Biochemist: Our target is an Oscillospiraceae protein containing a replicative helicase inhibitor G39P N-terminal domain.

Target sequence: MTMEKIIELLAVADAYFGKPQTDESRKAISTVWAKSDLRTAPDDIAEQAFYDVIQHCKWQDKLLPDWLERIQKIQGERLMTERCMHSHRKLQKMLKARAERKLLKE

Starting nanobody: QVQLVESGGGLVQAGGSLRLSCTASGRTFSIVLMAWFRQAPGKEREFLATVLWRSGSPYYMDSVKGRFTISRDKGKNTVYLQMDSLKPEDTAVYYCTAYQDDGTARLYWGQGTQVTVSS

Co-folded model of the target and the binder:
């Protein structure tokens, strides 16, 4: 996740909870977020996960753990979807090849 | 240092639409985002949607996603909330907020505008 997106989502979190952090706290939180596994998460997945989690989040200090867990679930879901799409494409190739073999029987 | 004025509230029948506006004045150049909340009697304040000021990128809570649209006009320092397919449970006072960061983060609130959805 880019630092620009981290700063943006920190502002969204502050607005959501209705209490902007002190300047010291915001710097500390952004540093923790930047050094966490958010660092390597794709922006689109991290943003989707943030949106999913914040709606059910009662406490701002619980946000990061729940957010990281949700990122992992979305990444896992995408891998499963990609595997299903690959299996579907493989099946379509097999069905096409079977149809072509029928044409060759004559 | 930032003043917010909401407008566009009123009475509407279920299934109807309303468009809320909120205009920011004062020291508005360091606004990072604007957002909408609502509060029904006896309930906690509910965050609905936000728009990032520079990009115009919106975020929505699931309760309003697909029915409400947040947008902004930077030239008018105004955020909008288009509310479609309104339900009686959308009845609340709707509040505009602005998040300002010029080195110190501050959250400003409007006075609120009443939205009433009749069945």
């Amino acid at each position: 996740m880019t630092m620009e997106k981290i700063i943006e989502l920190l502002a969204v979190a502050d607005a959501y909870f209705g209490k902007p952090q002190t300047d010291e706290s915001r710097k500390a939180i952004s540093t923790v977020w930047a050094k966490s596994d958010l660092r390597t998460a794709p922006d689109d997945i991290a943003e989707q996960a943030f949106y999913d989690v914040i709606q059910h989040c009662k406490w701002q200090d619980k946000l990061l753990p729940d957010w990281l867990e949700r990122i992992q679930k979305i990444q896992g879901e995408r891998l499963m979807t990609e595997r299903c799409m690959h299996s579907h494409r493989k099946l379509q190739k097999m069905l096409k090849a079977r149809a072509e073999r029928k044409l060759l029987k004559e | 240092q930032v003043q917010l004025v909401e407008s566009g509230g009123g009475l509407v029948q279920a299934g109807g639409s309303l468009r809320l506006s909120c205009t920011a004045s004062g020291r508005t150049f360091s606004i990072v985002l604007m957002a909408w909340f609502r509060q029904a009697p006896g309930k906690e304040r509910e965050f609905l949607a936000t728009v990032l000021w520079r990009s115009g990128s919106p975020y929505y809570m699931d309760s309003v996603k697909g029915r409400f649209t947040i947008s902004r006009d930077k030239g008018k320092n105004t955020v909008y909330l288009q509310m479609d397919s309104l339900k009686p449970e959308d009845t609340a006072v709707y509040y505009c907020t602005a998040y300002q960061d010029d080195g110190t983060a501050r959250l400003y609130w409007g006075q609120g505008t009443q939205v009433t959805v009749s069945s």

Numbering each chain sequentially, without an antibody scheme, how does the nanobody sit?

Structural biologist: Every structure and binding outcome here is computed, not measured. The nanobody's Leu33, Phe47, Tyr99 and Leu107 gather around a target helix bearing Ala11, Val12, Asp14, Ala15 and Tyr16. Its Tyr59, Met61 and Asp62 meet another helical stretch, from Glu47 to Gln55, while CDR3 reaches the target's Asp23 and Arg26. This design is the first incumbent. Each trial alters the incumbent, and only improvements carry forward.

Biochemist: Take aspartate in place of Thr104, a CDR3 residue that hydrogen-bonds to the target's Asp23. What is the consequence for binding?

Structural biologist: Predicted binding is essentially unaltered. The aspartate bonds to Asp23's backbone, and the binder's Ala105 gains a backbone hydrogen bond with the target's Gln21. One polar arrangement seems as good as the other, so threonine stays.

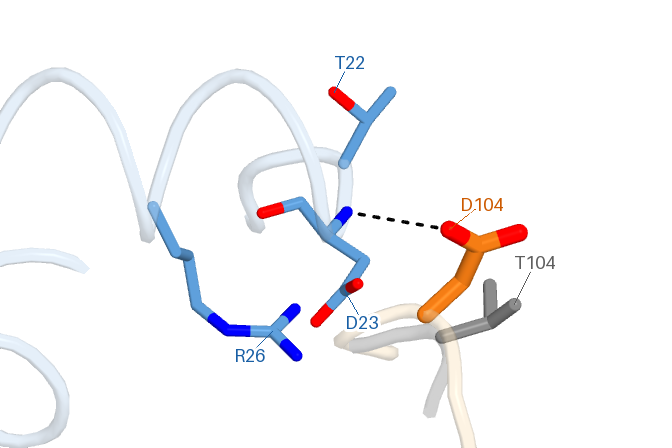
Aspartate in place of Thr104 near target Asp23, with the old side chain gray, the new one orange and target residues blue. Dashes in these pictures mark polar contacts in a single prediction; the text follows the consensus of the predictions, so the two can differ.

Biochemist: Leu107 in CDR3 rests against the target's Ala15, Gly18 and Pro20. Would phenylalanine in its place strengthen the grip?

Structural biologist: No, the predicted grip weakens, and no reliable pose emerges. A rigid ring may fit poorly where the helix gives way to a loop.

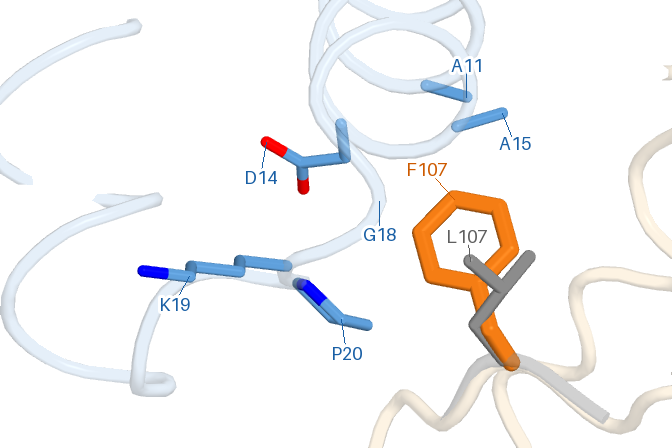
Phenylalanine in place of Leu107, overlaid on the earlier pose, near target Ala15, Gly18 and Pro20.

Biochemist: Leu33 in CDR1 covers the target's Ala11, Val12 and Ala15. Would ordering phenylalanine in place of Leu33 give me a better binder?

Structural biologist: No, a far worse one is predicted, with no dependable placement. Those small side chains let the helix come close, probably leaving too little room for a ring.

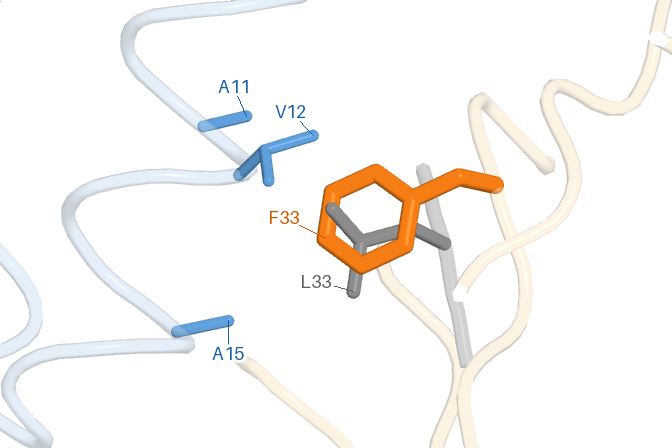
Phenylalanine in place of Leu33, beside target Ala11, Val12 and Ala15.

Biochemist: Arg106 in CDR3 only grazes the target's Pro20. How does valine in its place fare against the incumbent?

Structural biologist: Far worse in the prediction, and its pose is uncertain. So faint a contact doesn't explain that; arginine might support the loop's shape.

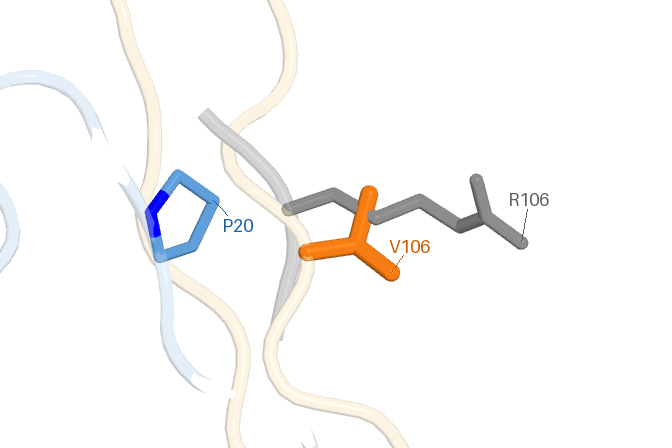
Valine in place of Arg106, near target Pro20.

Biochemist: Tyr99 in CDR3 lies against the target's Ala11, Asp14 and Pro20, hydrogen-bonding to Asp14. What does methionine in its place do to the interaction?

Structural biologist: It greatly loosens the modelled interaction, leaving no trustworthy pose. Methionine is hydrophobic, but lacks the flat ring and hydroxyl that probably anchor this spot.

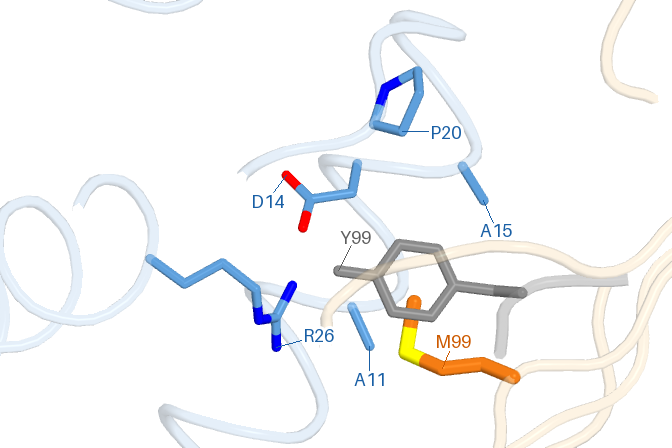
Methionine in place of Tyr99, near target Ala11, Asp14 and Pro20.

Biochemist: And the binding consequence of arginine in place of Tyr99, facing those same residues?

Structural biologist: Sharply reduced predicted binding, again without a settled pose. Arginine could in principle pair with Asp14, so both replacements suggest that tyrosine's shape matters.

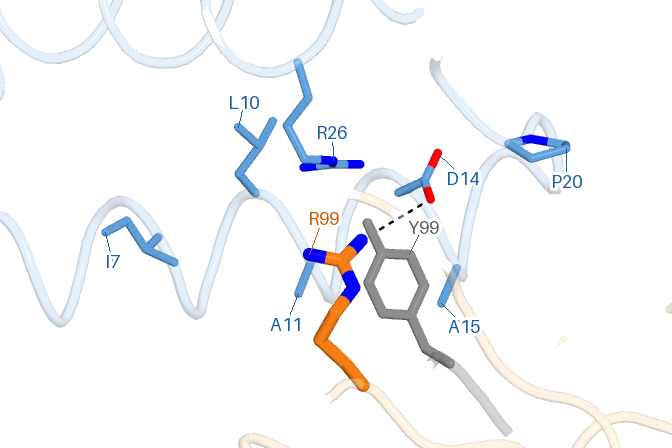
Arginine in place of Tyr99, near target Ala11, Asp14 and Pro20.

Biochemist: Gly103 in CDR3 brushes the target's Asp23 and Arg26. Would tyrosine in its place strengthen the hold?

Structural biologist: No, the computed hold is much weaker, and the arrangement is unresolved. Tyrosine may be hard to accommodate in this version of the loop, though the contacts don't show why.

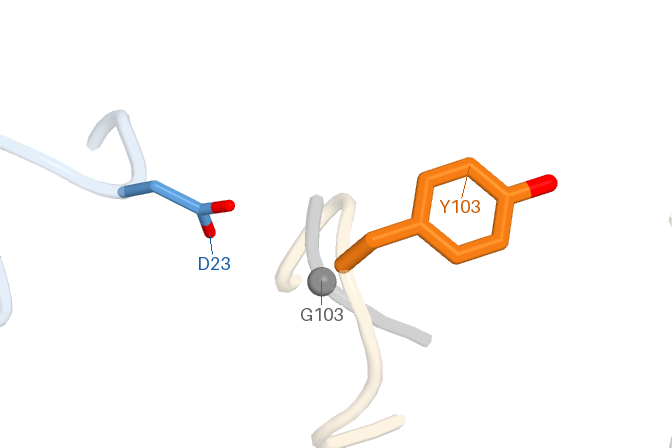
Tyrosine in place of Gly103, near target Asp23.

Biochemist: Leu52 in CDR2 just reaches the target's Glu8 and Val12. Should I expect a better binder with isoleucine in its place?

Structural biologist: No, expect a worse one. Isoleucine presses against Glu8, but the binder's Met61 loses the target's Tyr16. The altered shape may disturb packing farther along.

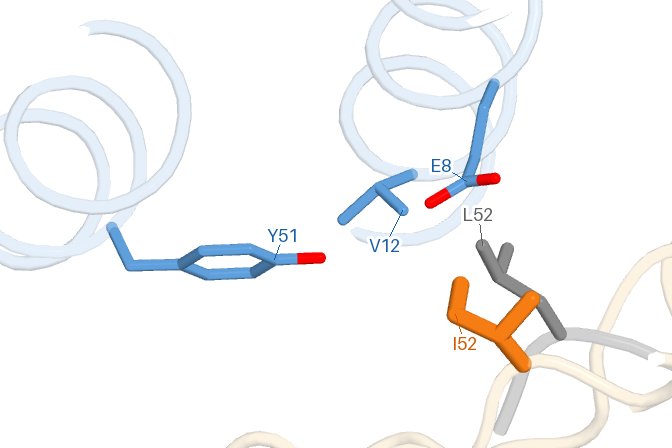
Isoleucine in place of Leu52, near target Glu8, Val12 and Tyr51.

Biochemist: Val32 in CDR1 makes glancing contact with the target's Ala11. How does isoleucine in its place compare?

Structural biologist: It fares better in the prediction and becomes the incumbent. Ile32 nestles against Glu8 and Ala11, its extra carbon probably filling a gap. The binder's Arg54, Ser57 and Tyr59 also gain contacts with the target's Glu4, Glu47 and Ile54 respectively, although Leu33 loses Ala15.

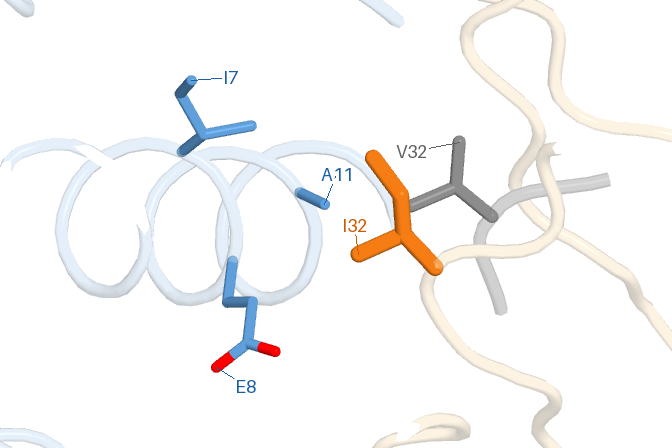
Isoleucine in place of Val32, beside target Ile7, Glu8 and Ala11.

Biochemist: Asp101 in CDR3 began in a salt bridge with the target's Arg26, but now hardly reaches it. What does leucine in its place do?

Structural biologist: It tightens the predicted interaction and joins Ile32 in the incumbent. Leu101 lies against Arg26, though the binder's Ala105 loses that residue and its Arg54 loses packing with Glu4. Arginine's hydrocarbon stem may suit leucine better than a poorly paired acid.

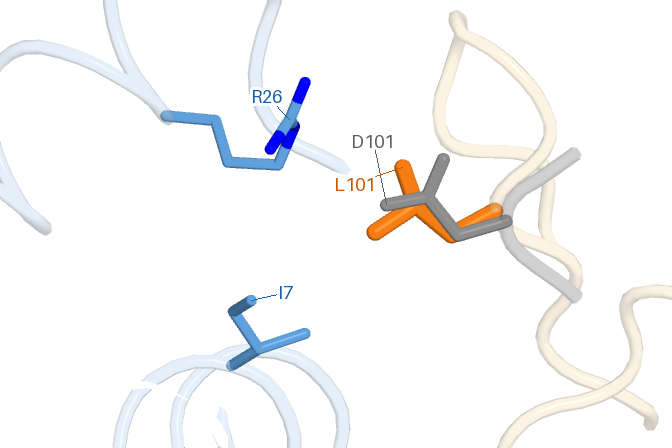
Leucine in place of Asp101, near target Ile7 and Arg26.

Biochemist: Leu52 now sits against the target's Glu8. Summarise the effect of phenylalanine in its place.

Structural biologist: Reduced binding is predicted. The ring touches Glu8 and Val12, and the binder's Phe37 reaches the target's Tyr16, but Ile32 loses Glu8. As with isoleucine, local contact seems to come at a cost elsewhere.

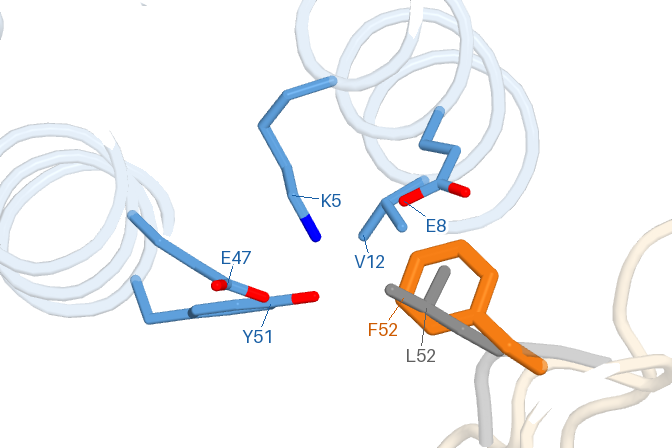
Phenylalanine in place of Leu52, near target Glu8, Val12 and Tyr51.

Biochemist: Tyr59 in CDR2 now leans on the target's Tyr51 and hydrogen-bonds to its backbone and to Gln55. Would arginine in its place strengthen the grip?

Structural biologist: No, predicted binding stays roughly where it was, so tyrosine remains. Arginine keeps contact with Tyr51 and forms a salt bridge with the target's Glu47, while Ile32 loses Glu8. Gains and losses plausibly cancel.

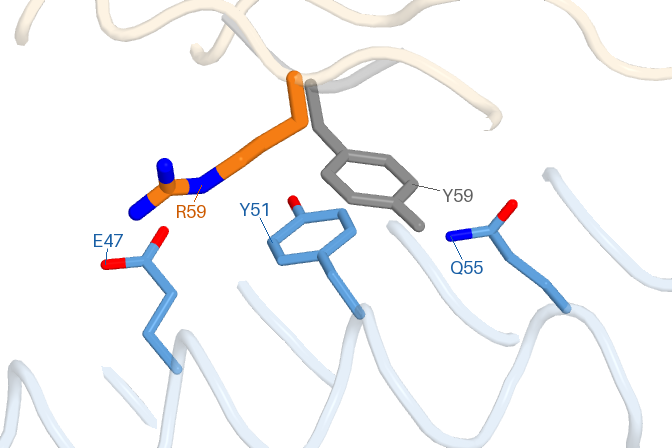
Arginine in place of Tyr59, near target Glu47, Tyr51 and Gln55.

Biochemist: Leu33 currently covers the target's Ala11 and Val12. Would ordering isoleucine in its place get me a better binder?

Structural biologist: No, a predicted equivalent, so leucine stays. Isoleucine touches the same residues, suggesting that either aliphatic side chain of this size fits.

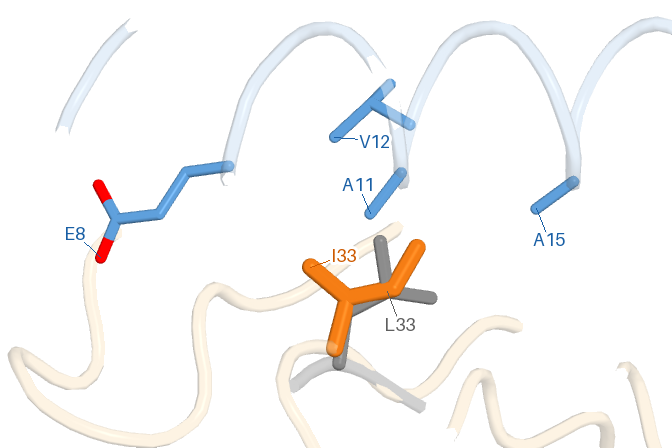
Isoleucine in place of Leu33, beside target Ala11, Val12 and Ala15.

Biochemist: The backbone of Gly103 now hydrogen-bonds to the target's Arg26. How does histidine in its place fare?

Structural biologist: About equally in the prediction, and it isn't adopted. The backbone bond persists, with no added contact. Glycine is apparently dispensable here, but the tyrosine trial used an earlier incumbent, so side chain and context can't be separated.

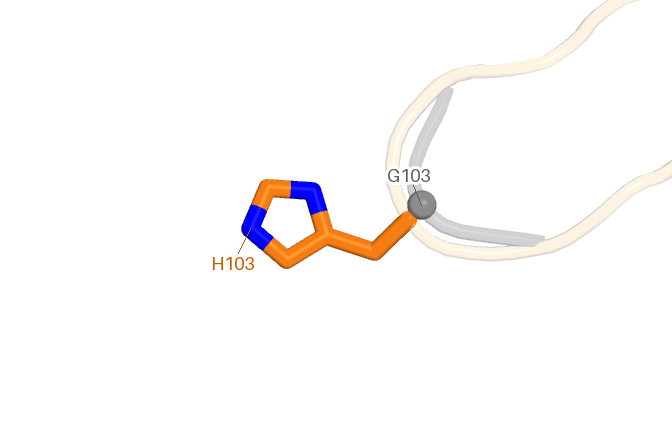
Histidine in place of Gly103, with no target residue close enough to draw.

Biochemist: What does arginine in place of Leu33, over the target's Ala11 and Val12, do to the interaction?

Structural biologist: It loosens the computed interaction drastically, and no convincing pose appears. A long, charged side chain probably suits this snug hydrophobic patch badly.

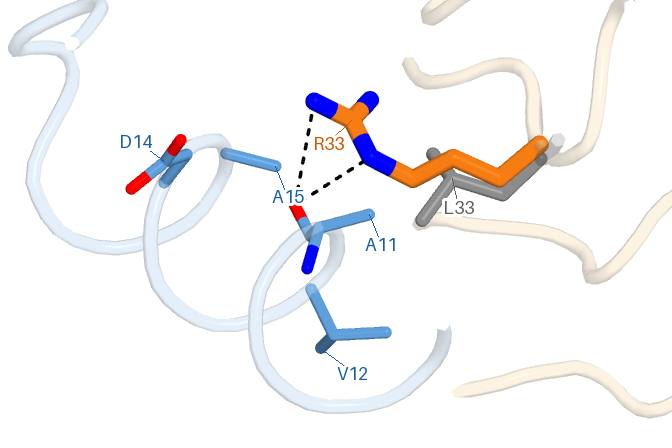
Arginine in place of Leu33, near target Ala11, Val12, Asp14 and Ala15.

Biochemist: Consider phenylalanine in place of Tyr59, which has that packing on the target's Tyr51 and hydrogen bonds to Tyr51 and Gln55. What follows for binding?

Structural biologist: Predicted binding is enhanced, making this the incumbent. Phe59 settles against the target's Tyr51 and Ile54, and Leu33 regains Ala15. Arginine already suggested those hydrogen bonds were replaceable; without the hydroxyl, the ring may sit better on this hydrophobic surface.

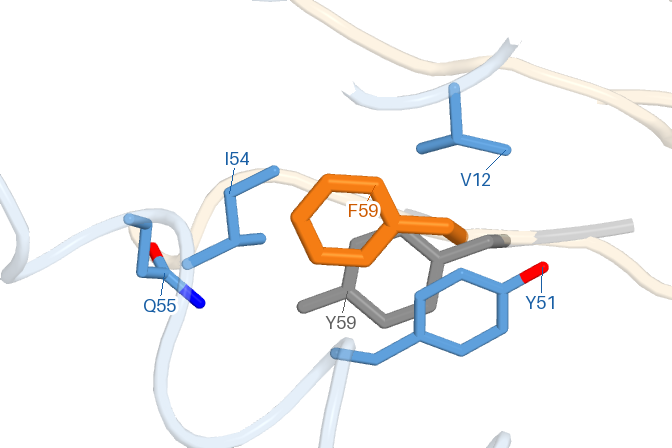
Phenylalanine in place of Tyr59, near target Tyr51, Ile54 and Gln55.

Biochemist: Arg54 in CDR2 now forms salt bridges with the target's Glu4 and Glu8. Would glutamate in its place strengthen the hold?

Structural biologist: No, the predicted hold weakens. Glutamate scarcely reaches Glu8 and both bridges vanish, as one would expect from like charges repelling.

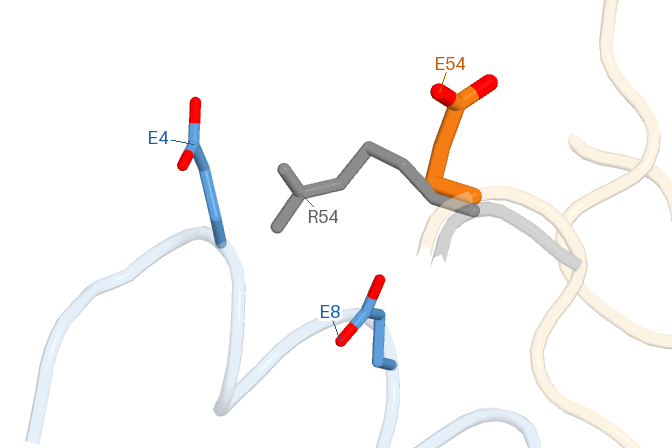
Glutamate in place of Arg54, near target Glu4 and Glu8.

Biochemist: Which design comes out best overall?

Structural biologist: The one carrying Ile32, Phe59 and Leu101. It is predicted to bind far better than the start, with moderate confidence in the interface.

Final sequence: QVQLVESGGGLVQAGGSLRLSCTASGRTFSIILMAWFRQAPGKEREFLATVLWRSGSPFYMDSVKGRFTISRDKGKNTVYLQMDSLKPEDTAVYYCTAYQLDGTARLYWGQGTQVTVSS

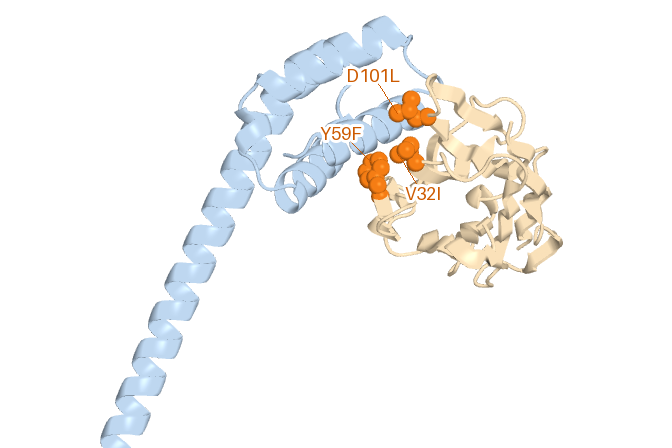
The final complex, with the target pale blue, the binder pale orange and the side chains changed from the start as orange spheres.

Biochemist: So what does this target want from a binder?

Structural biologist: The predictions favor close hydrophobic packing on its Ala11, Val12 and Ala15, with polar partners around that patch. On the binder, that means isoleucine at 32, leucine or isoleucine at 33, leucine at 52 and 107, and tyrosine at 99 to bond with the target's Asp14. They favor phenylalanine at 59 against the target's Tyr51 and Ile54, and arginine at 54 facing its Glu4 and Glu8. Leucine at 101 helps too, although its contact with Arg26 is not evident in the final model. The binder's Phe47, Met61 and Asp62 contribute framework contacts but go untested.

The predictions argue against phenylalanine at 33, 52 or 107, isoleucine at 52, arginine at 33, an acid at 54 and flexible substitutes for Tyr99. They also discourage tyrosine at 103 and valine at 106, where even faint contact with the target does not make a position safe to change.